Editing an antibody against a HicB-family protein

The target is a predicted nuclease of the RNase H fold, HicB family, from Succinivibrio dextrinosolvens. Its sequence: MEKDNLLKYKNYIGSIEYNLKDKVLFGKFLFIDDLISYEGETLGDLEGNFKEAVDDYLQTCAEFGKKPQKSYRGSFNIRTTPLIHHRLSYYAKAKGVSLNRLITDIFNSYIENNQKNI

The starting design is an antibody Fv, numbered sequentially along each chain: VH: EVQLVESGGGLVQPGGSLRLSCAASGFTSNIPKVHWVRQAPGKGLEWVAAINSNYGKYYYADSVKGRFTISADTSKNTAYLQMNSLRAEDTAVYYCSRGLYGRYFAVWGQGTLVTVSS VL: DIQMTQSPSSLSASVGDRVTITCRASQDIYDFLAWYQQKPGKAPKLLIYSATNLESGVPSRFSGSRSGTDFTLTISSLQPEDFATYYCQQYRRKPPTFGQGTKVEIK

Predicted structure:
């Protein structure tokens, strides 16, 4: 969460985007699988409509017995083999970086190498 | 179980008025966003109006602006569509629907027929 | 307004057939598309939201896909209860708009 153009409400994160054709602000929920959007004519409208969309999403989940998805926070657990754990720890020490940093670099490389035309 | 039931349809002369009701049940709180969608006999679906009573916002299709008024009575979990200056082209089955994430329609009533004819 | 152009307007098929219905948006709507099934005299029923996600209780023979502004509803093996009219609907921008419908009939 390093961009100034993010909306936050009740642990949900949303984008701020501009549609030049319609001259309107819009956005969507980030870092969840469900596709939820909002729009507004001003930043104040957009922010209010984002909060409304979050509240509506949570109410909808409650009405239909669905568990609300949570935004990915970048922290999760990995269970791997002792051999892989040891080898990654060895390479991180050899490079003078933390294990987390080494693993993050590996993840970024995988993501970049798995290109699809989107 | 979430249910919506429309009522108030009938035969009315051109230029007349009619008020439709959409009674909601099975929700855990006040009525959320409600939409009206209509279908002329043998034709497709046309969105008509929406209300978000939690935020005091109303929306209308251009074809009904100035003639139709959407409202809600949260104490009765009921939304209303006041239709004035009715025309033959307003003849349709009128559905109310619960819009998920504001705009797609997961729960529909069974509809109420409005016939505008001399 | 975003126009949704649906094709074909009707088709005839037999039980067991693979059926595809397409819907084209007049501008980019990302995955903000829903599919509905409607039987005569009944209200529409949501089948798919977010272009590809099956609504709860919808049989797995239904699927949705997207390529750019083109969306497809597929029924992998048509069943007797699937003879109905199908509508797409965009919800990217207000007002929400529907395709004209595709009637699936018994051959």
């Amino acid at each position: 969460m390093e961009k100034d153009n993010l909306l936050k409400y009740k642990n949900y994160i949303g984008s701020i985007e501009y549609n030049l054709k319609d001259k309107v602000l819009f956005g969507k929920f980030l870092f969840i699988d469900d596709l939820i959007s909002y729009e507004g004519e001003t930043l104040g409208d957009l922010e209010g409509n984002f909060k409304e969309a979050v509240d509506d999403y949570l109410q909808t989940c409650a009405e239909f017995g669905k568990k609300p998805q949570k935004s990915y926070r970048g922290s999760f657990n990995i269970r791997t083999t002792p051999l892989i754990h040891h080898r990654l720890s060895y390479y991180a020490k050899a490079k003078g970086v933390s294990l987390n940093r080494l693993i993050t670099d590996i993840f970024n490389s995988y993501i970049e190498n798995n290109q699809k035309n989107i | 179980e979430v249910q919506l039931v429309e009522s108030g349809g009938g035969l009315v002369q051109p230029g007349g008025s009619l008020r439709l009701s959409c009674a909601a049940s099975g929700f855990t709180s006040n009525i959320p966003k409600v939409h009206w969608v209509r279908q002329a006999p043998g034709k497709g679906l046309e969105w008509v109006a929406a209300i978000n009573s939690n935020y005091g916002k109303y929306y209308y299709a251009d074809s009904v602006k100035g003639r139709f008024t959407i409202s809600a009575d949260t104490s009765k979990n009921t939304a209303y569509l006041q239709m004035n200056s009715l025309r033959a082209e307003d003849t349709a089955v009128y559905y109310c629907s619960r819009g998920l994430y504001g705009r797609y329609f997961a729960v529909w009533g069974q509809g109420t027929l409005v016939t505008v004819s001399s | 307004d975003i126009q949704m152009t649906q094709s074909p307007s009707s088709l005839s098929a037999s039980v067991g057939d693979r059926v595809t219905i397409t819907c084209r948006a007049s501008q980019d709507i990302y995955d903000f598309l829903a599919w509905y099934q409607q039987k005569p005299g009944k209200a529409p029923k949501l089948l798919i939201y977010s272009a590809t996600n099956l609504e709860s209780g919808v049989p797995s023979r239904f699927s949705g896909s997207r390529s750019g502004t083109d969306f497809t509803l597929t029924i992998s093996s048509l069943q007797p209860e699937d003879f109905a009219t199908y509508y797409c609907q965009q919800y990217r921008r207000k007002p929400p708009t529907f395709g004209q419908g595709t009637k699936v009939e018994i051959k």

Every structure and binding outcome here comes from computation, not measurement.

The heavy chain lies mainly against an acidic helical surface. In CDR-H3, heavy-chain Arg98 forms salt bridges with target Asp56 and Glu63, while heavy-chain Leu100 and Tyr101 rest around target Thr60. The light chain covers neighbouring strands and loops, including target Phe26 and Leu35 through Ser37. Each round edits the best design so far, called the parent.

What happens with heavy-chain Leu100Ser in CDR-H3 and light-chain Ser50Met in CDR-L2?

Result: The predicted effect is negative, so the parent stays. The leucine lies against target Thr60 and Phe64, and light-chain Ser50 grazes target Leu35. The variant cannot be placed reliably, so lost packing or crowding is only a possible explanation.

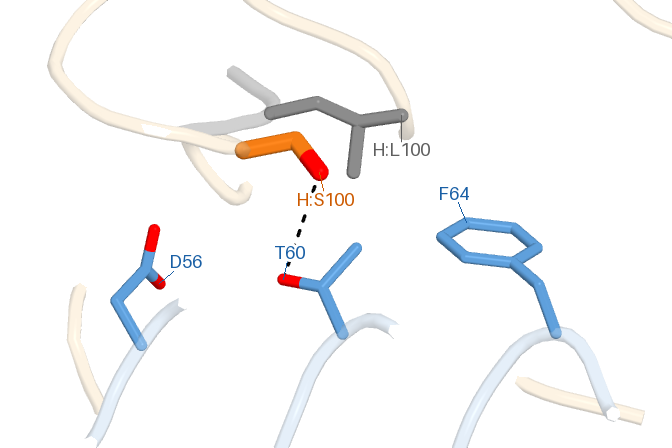
Heavy-chain Leu100Ser, with the old side chain gray, the new one orange, and target Asp56, Thr60 and Phe64 blue. Here and below, any dashes link polar atoms that lie close in one sampled model; the description keeps to bonds found in a majority of the models.

How about heavy-chain Leu100Glu and Tyr101Glu, with light-chain Tyr49Ser in the framework?

Result: The parent stays, as the predicted effect is negative. Heavy-chain Tyr101 nestles against target Ile36, Tyr57 and Thr60, whereas light-chain Tyr49 has no consistent contact. No dependable pose emerges, but glutamates plausibly suit neither this largely nonpolar patch nor nearby target Asp56.

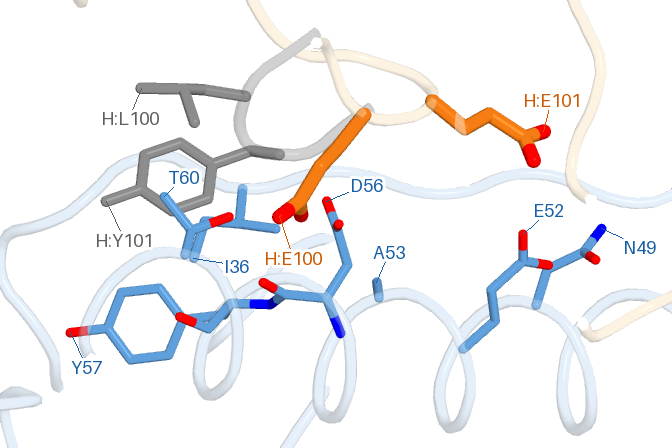
Heavy-chain Tyr101Glu and Leu100Glu, overlaid on the parent's pose, near target Ile36, Asp56, Tyr57 and Thr60.

What follows from heavy-chain Tyr55Asn in CDR-H2 and heavy-chain Tyr101His?

Result: The predicted effect is neutral, and neither edit is kept. Asparagine gives up the tyrosine's packing against target Glu52 and hydrogen bond to Asp55, while histidine retains only target Ile36. The contacts do not explain why these losses cost so little.

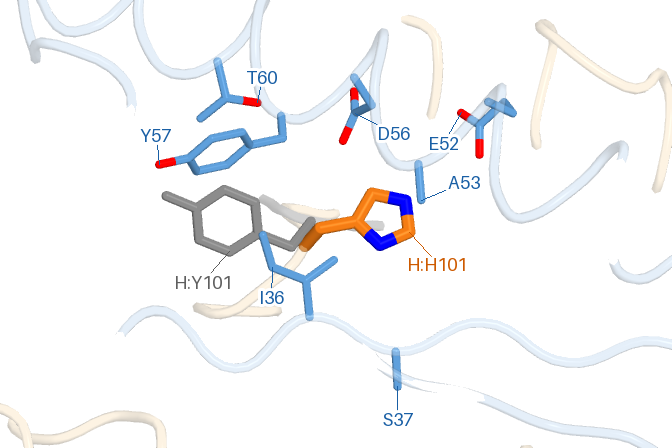
Heavy-chain Tyr101His near target Ile36, Asp56, Tyr57 and Thr60.

What would you expect from heavy-chain Lys33Tyr in CDR-H1 and light-chain Arg93Pro in CDR-L3?

Result: A neutral predicted effect leaves the parent in place. Tyrosine only brushes target Glu52, where lysine packed, and proline loses arginine's salt bridges to target Asp22 and Glu39. Light-chain Arg92 takes over the pairing with Asp22, perhaps compensating.

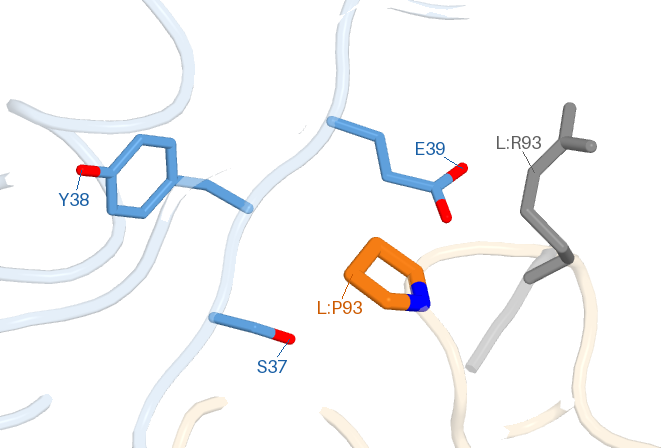
Light-chain Arg93Pro near target Ser37, Tyr38 and Glu39, with the parent overlaid on the new pose.

What do heavy-chain Tyr101Met and light-chain Asp31Tyr, in CDR-L1, do together?

Result: The predicted effect is positive, and this becomes the parent. Methionine keeps target Thr60 but trades Ile36, Asp56 and Tyr57 for Cys61 and Lys66. Light-chain position 31 still only skims target Leu35, while light-chain Arg92 gains a salt bridge to target Glu17 and a hydrogen bond to the Gly27 backbone. Flexible nonpolar packing may help, as may removing negative charge near an acidic target.

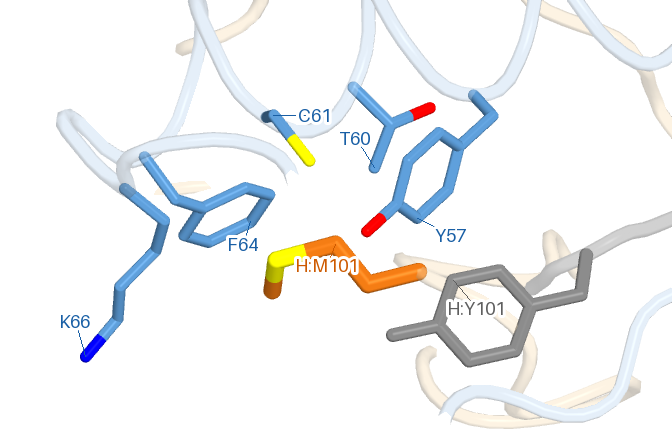
Heavy-chain Tyr101Met near target Thr60, Cys61 and Lys66, with the earlier binder overlaid on the new pose.

Where do heavy-chain Phe27Val in CDR-H1, light-chain Phe32Trp in CDR-L1 and light-chain Lys94Thr in CDR-L3 lead?

Result: Their predicted effect is negative, and they are dropped. Valine nearly loses target Glu63, while threonine keeps the backbone hydrogen bond to target Glu39 without lysine's packing. Tryptophan gains a hydrogen bond to the target Leu35 backbone but leaves Ile36, and light-chain Arg92 loses its recent gains. The larger ring may disturb the local fit.

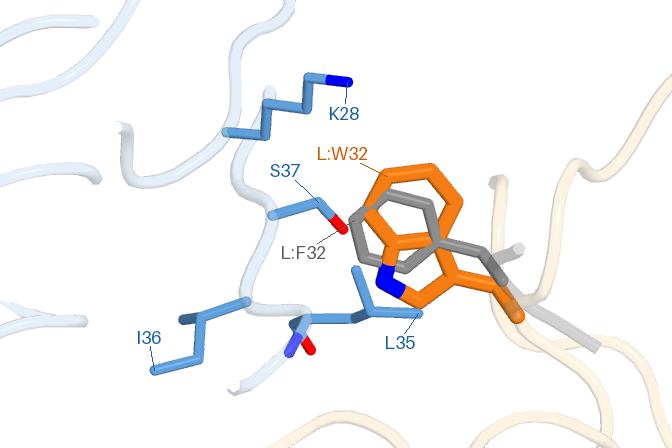
Light-chain Phe32Trp beside target Lys28, Leu35, Ile36 and Ser37.

What about heavy-chain Tyr55Phe with light-chain Tyr30Arg and Phe32Leu in CDR-L1?

Result: The predicted effect is strongly negative, so the parent stays. Phenylalanine lacks the hydroxyl for bonding to target Asp55, and the light chain surrenders aromatic rings that lie against target Leu35. Lost ring packing is a plausible cause, though the variant's placement is uncertain.

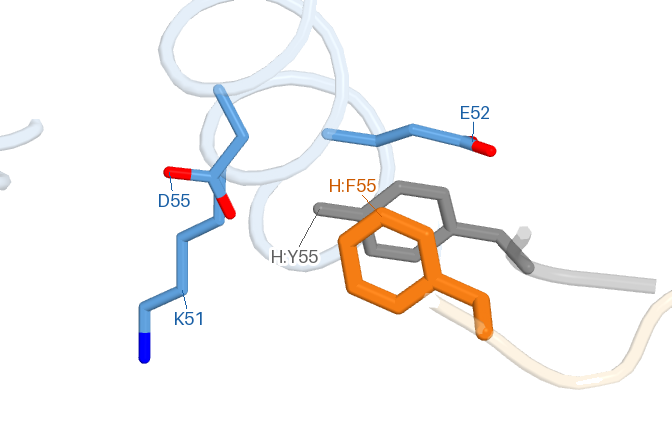
Heavy-chain Tyr55Phe near target Lys51, Glu52 and Asp55.

How does the design respond to heavy-chain Phe27Tyr, Thr28Gln and Asn30Ser, all in CDR-H1?

Result: The predicted effect is neutral, and the parent is retained. Phenylalanine's packing against target Glu63 fades, and all the new residues merely brush that glutamate. Heavy-chain Lys57 gains a salt bridge to target Glu52 as heavy-chain Asn52 lets go of it, so gains and losses may balance.

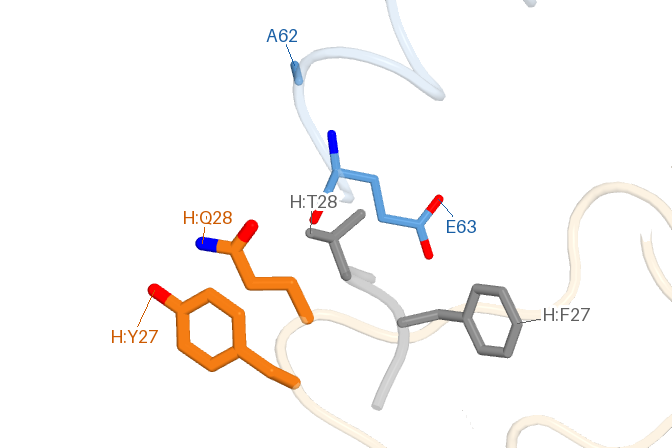
Heavy-chain Phe27Tyr and Thr28Gln near target Ala62 and Glu63, with the parent overlaid on the new pose.

What comes of heavy-chain Lys57Thr in CDR-H2 and heavy-chain Gly102His in CDR-H3?

Result: A strongly negative predicted effect rules out the pair. The lysine lightly touches target Asn49 and Glu52, and the glycine skirts target Leu35 and Ile36. The new contacts cannot be read confidently, but histidine may be too bulky for glycine's space.

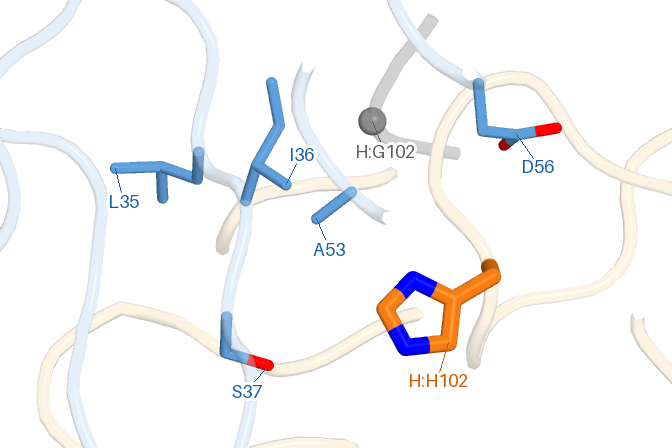
Heavy-chain Gly102His, overlaid on the parent's pose, near target Leu35, Ile36 and Asp56.

How do heavy-chain Met101Phe and light-chain Arg92Leu, in CDR-L3, fare?

Result: The predicted effect is positive, and both carry forward. Phenylalanine keeps methionine's partners and recovers target Ile36 and Tyr57, suggesting that a nonpolar ring fills this patch well. Leucine keeps a backbone hydrogen bond to target Ser37 but sheds arginine's contacts with Glu17, Phe26 and Gly27. Light-chain Gln27 also gains a hydrogen bond to target Asn19. Neither edit is tested alone.

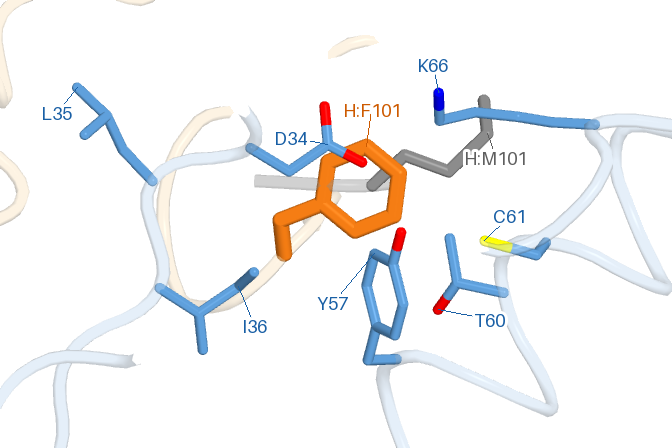
Heavy-chain Met101Phe among target Ile36, Tyr57, Thr60, Cys61 and Lys66.

What happens with light-chain Phe32Ser and Ser50Glu?

Result: The parent stays, because the predicted effect is strongly negative. Phenylalanine spans target Lys28, Leu35, Ile36 and Ser37, whereas serine scarcely reaches Ser37. Glutamate keeps the packing against target Leu35 and adds a hydrogen bond to its backbone. That apparently cannot replace the ring, and the added charge may itself hurt.

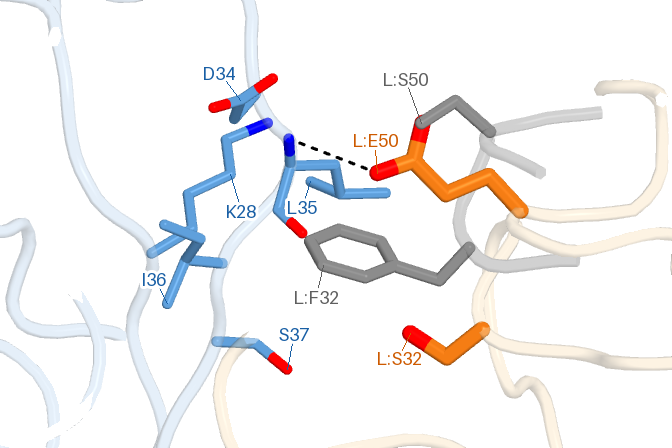
Light-chain Phe32Ser and Ser50Glu near target Lys28, Asp34, Leu35, Ile36 and Ser37.

What would heavy-chain Leu100Gln and light-chain Tyr91Val, in CDR-L3, change?

Result: The predicted effect is neutral, and neither is adopted. Glutamine loses target Thr60 but still lies against Phe64, perhaps because it is uncharged and long enough to stand in for leucine. Light-chain position 91 makes only glancing contact before and after.

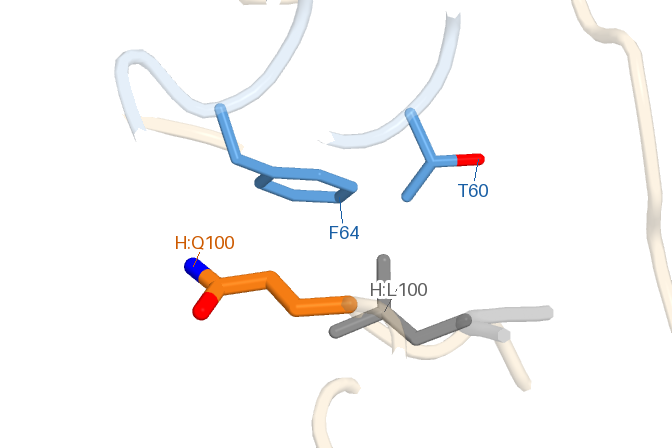
Heavy-chain Leu100Gln beside target Thr60 and Phe64.

How about heavy-chain Thr28Gly in CDR-H1 and heavy-chain Ala106Asp in CDR-H3?

Result: The predicted effect is strongly negative, and the parent stands. Before and after, the first position grazes target Glu63 and the second has no stable contact. Yet the binder shifts, and heavy-chain Ser29 and Asn54 lose hydrogen bonds to target Gln59. The cause may be indirect, with added flexibility or charge reshaping the loops.

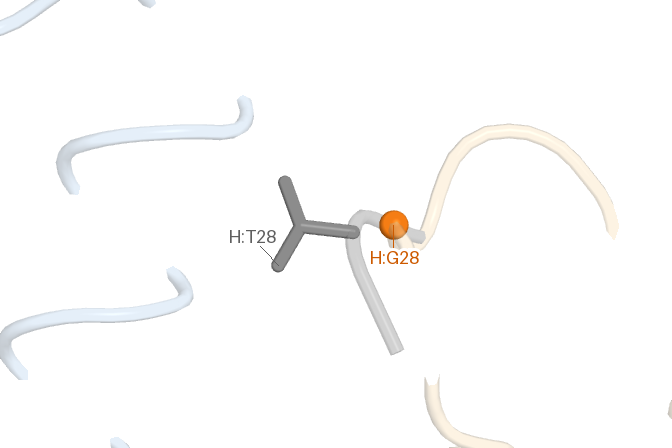
Heavy-chain Thr28Gly, with the parent overlaid on the new pose and no target residue close enough to draw.

What follows from heavy-chain Gly102Ser with light-chain Ser50Ala and Lys94Arg?

Result: With a positive predicted effect, this becomes the parent. The new serine hydrogen-bonds to the target Leu35 backbone, where glycine had no steady contact. Alanine still rests against Leu35, and arginine preserves lysine's packing and backbone hydrogen bond with target Glu39. Light-chain Tyr30 and Leu92 gain contacts with target Glu17 and Phe26, respectively. Small side chains may fit this target loop well, but the edits share the credit.

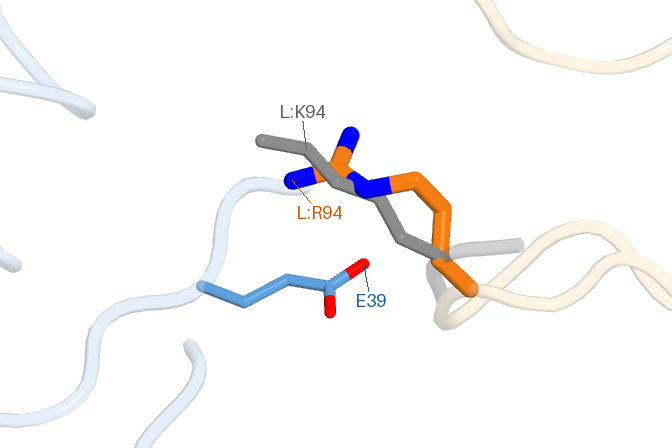
Light-chain Lys94Arg beside target Glu39.

This design is the best overall, predicted to be far better than the start, with moderate confidence in its interface. It carries heavy-chain Tyr101Phe and Gly102Ser, and light-chain Asp31Tyr, Ser50Ala, Arg92Leu and Lys94Arg.

Its sequence: VH: EVQLVESGGGLVQPGGSLRLSCAASGFTSNIPKVHWVRQAPGKGLEWVAAINSNYGKYYYADSVKGRFTISADTSKNTAYLQMNSLRAEDTAVYYCSRGLFSRYFAVWGQGTLVTVSS VL: DIQMTQSPSSLSASVGDRVTITCRASQDIYYFLAWYQQKPGKAPKLLIYAATNLESGVPSRFSGSRSGTDFTLTISSLQPEDFATYYCQQYLRRPPTFGQGTKVEIK

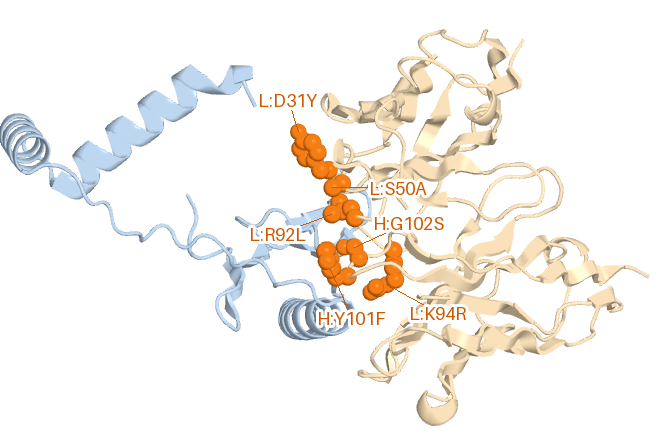
The final complex, with the target pale blue, the binder pale orange and side chains that differ from the start as orange spheres.

So what does this target want? Because the edits come in groups, each preference is an inference. The predictions favor phenylalanine at heavy-chain 101, against target Ile36, Tyr57 and Thr60, and at light-chain 32, across target Lys28 and Leu35 through Ser37. They favor leucine or glutamine at heavy-chain 100 to reach target Phe64, and small residues at heavy-chain 102 and light-chain 50 beside target Leu35. Around this core, heavy-chain Lys33, Lys57, Arg98 and Arg103 and light-chain Arg93 pair with the target's acidic side chains.

The predictions discourage replacing light-chain Phe32, adding bulk at heavy-chain 102 or light-chain 50, and putting acidic residues into CDR-H3, even where they make no steady contact with the target.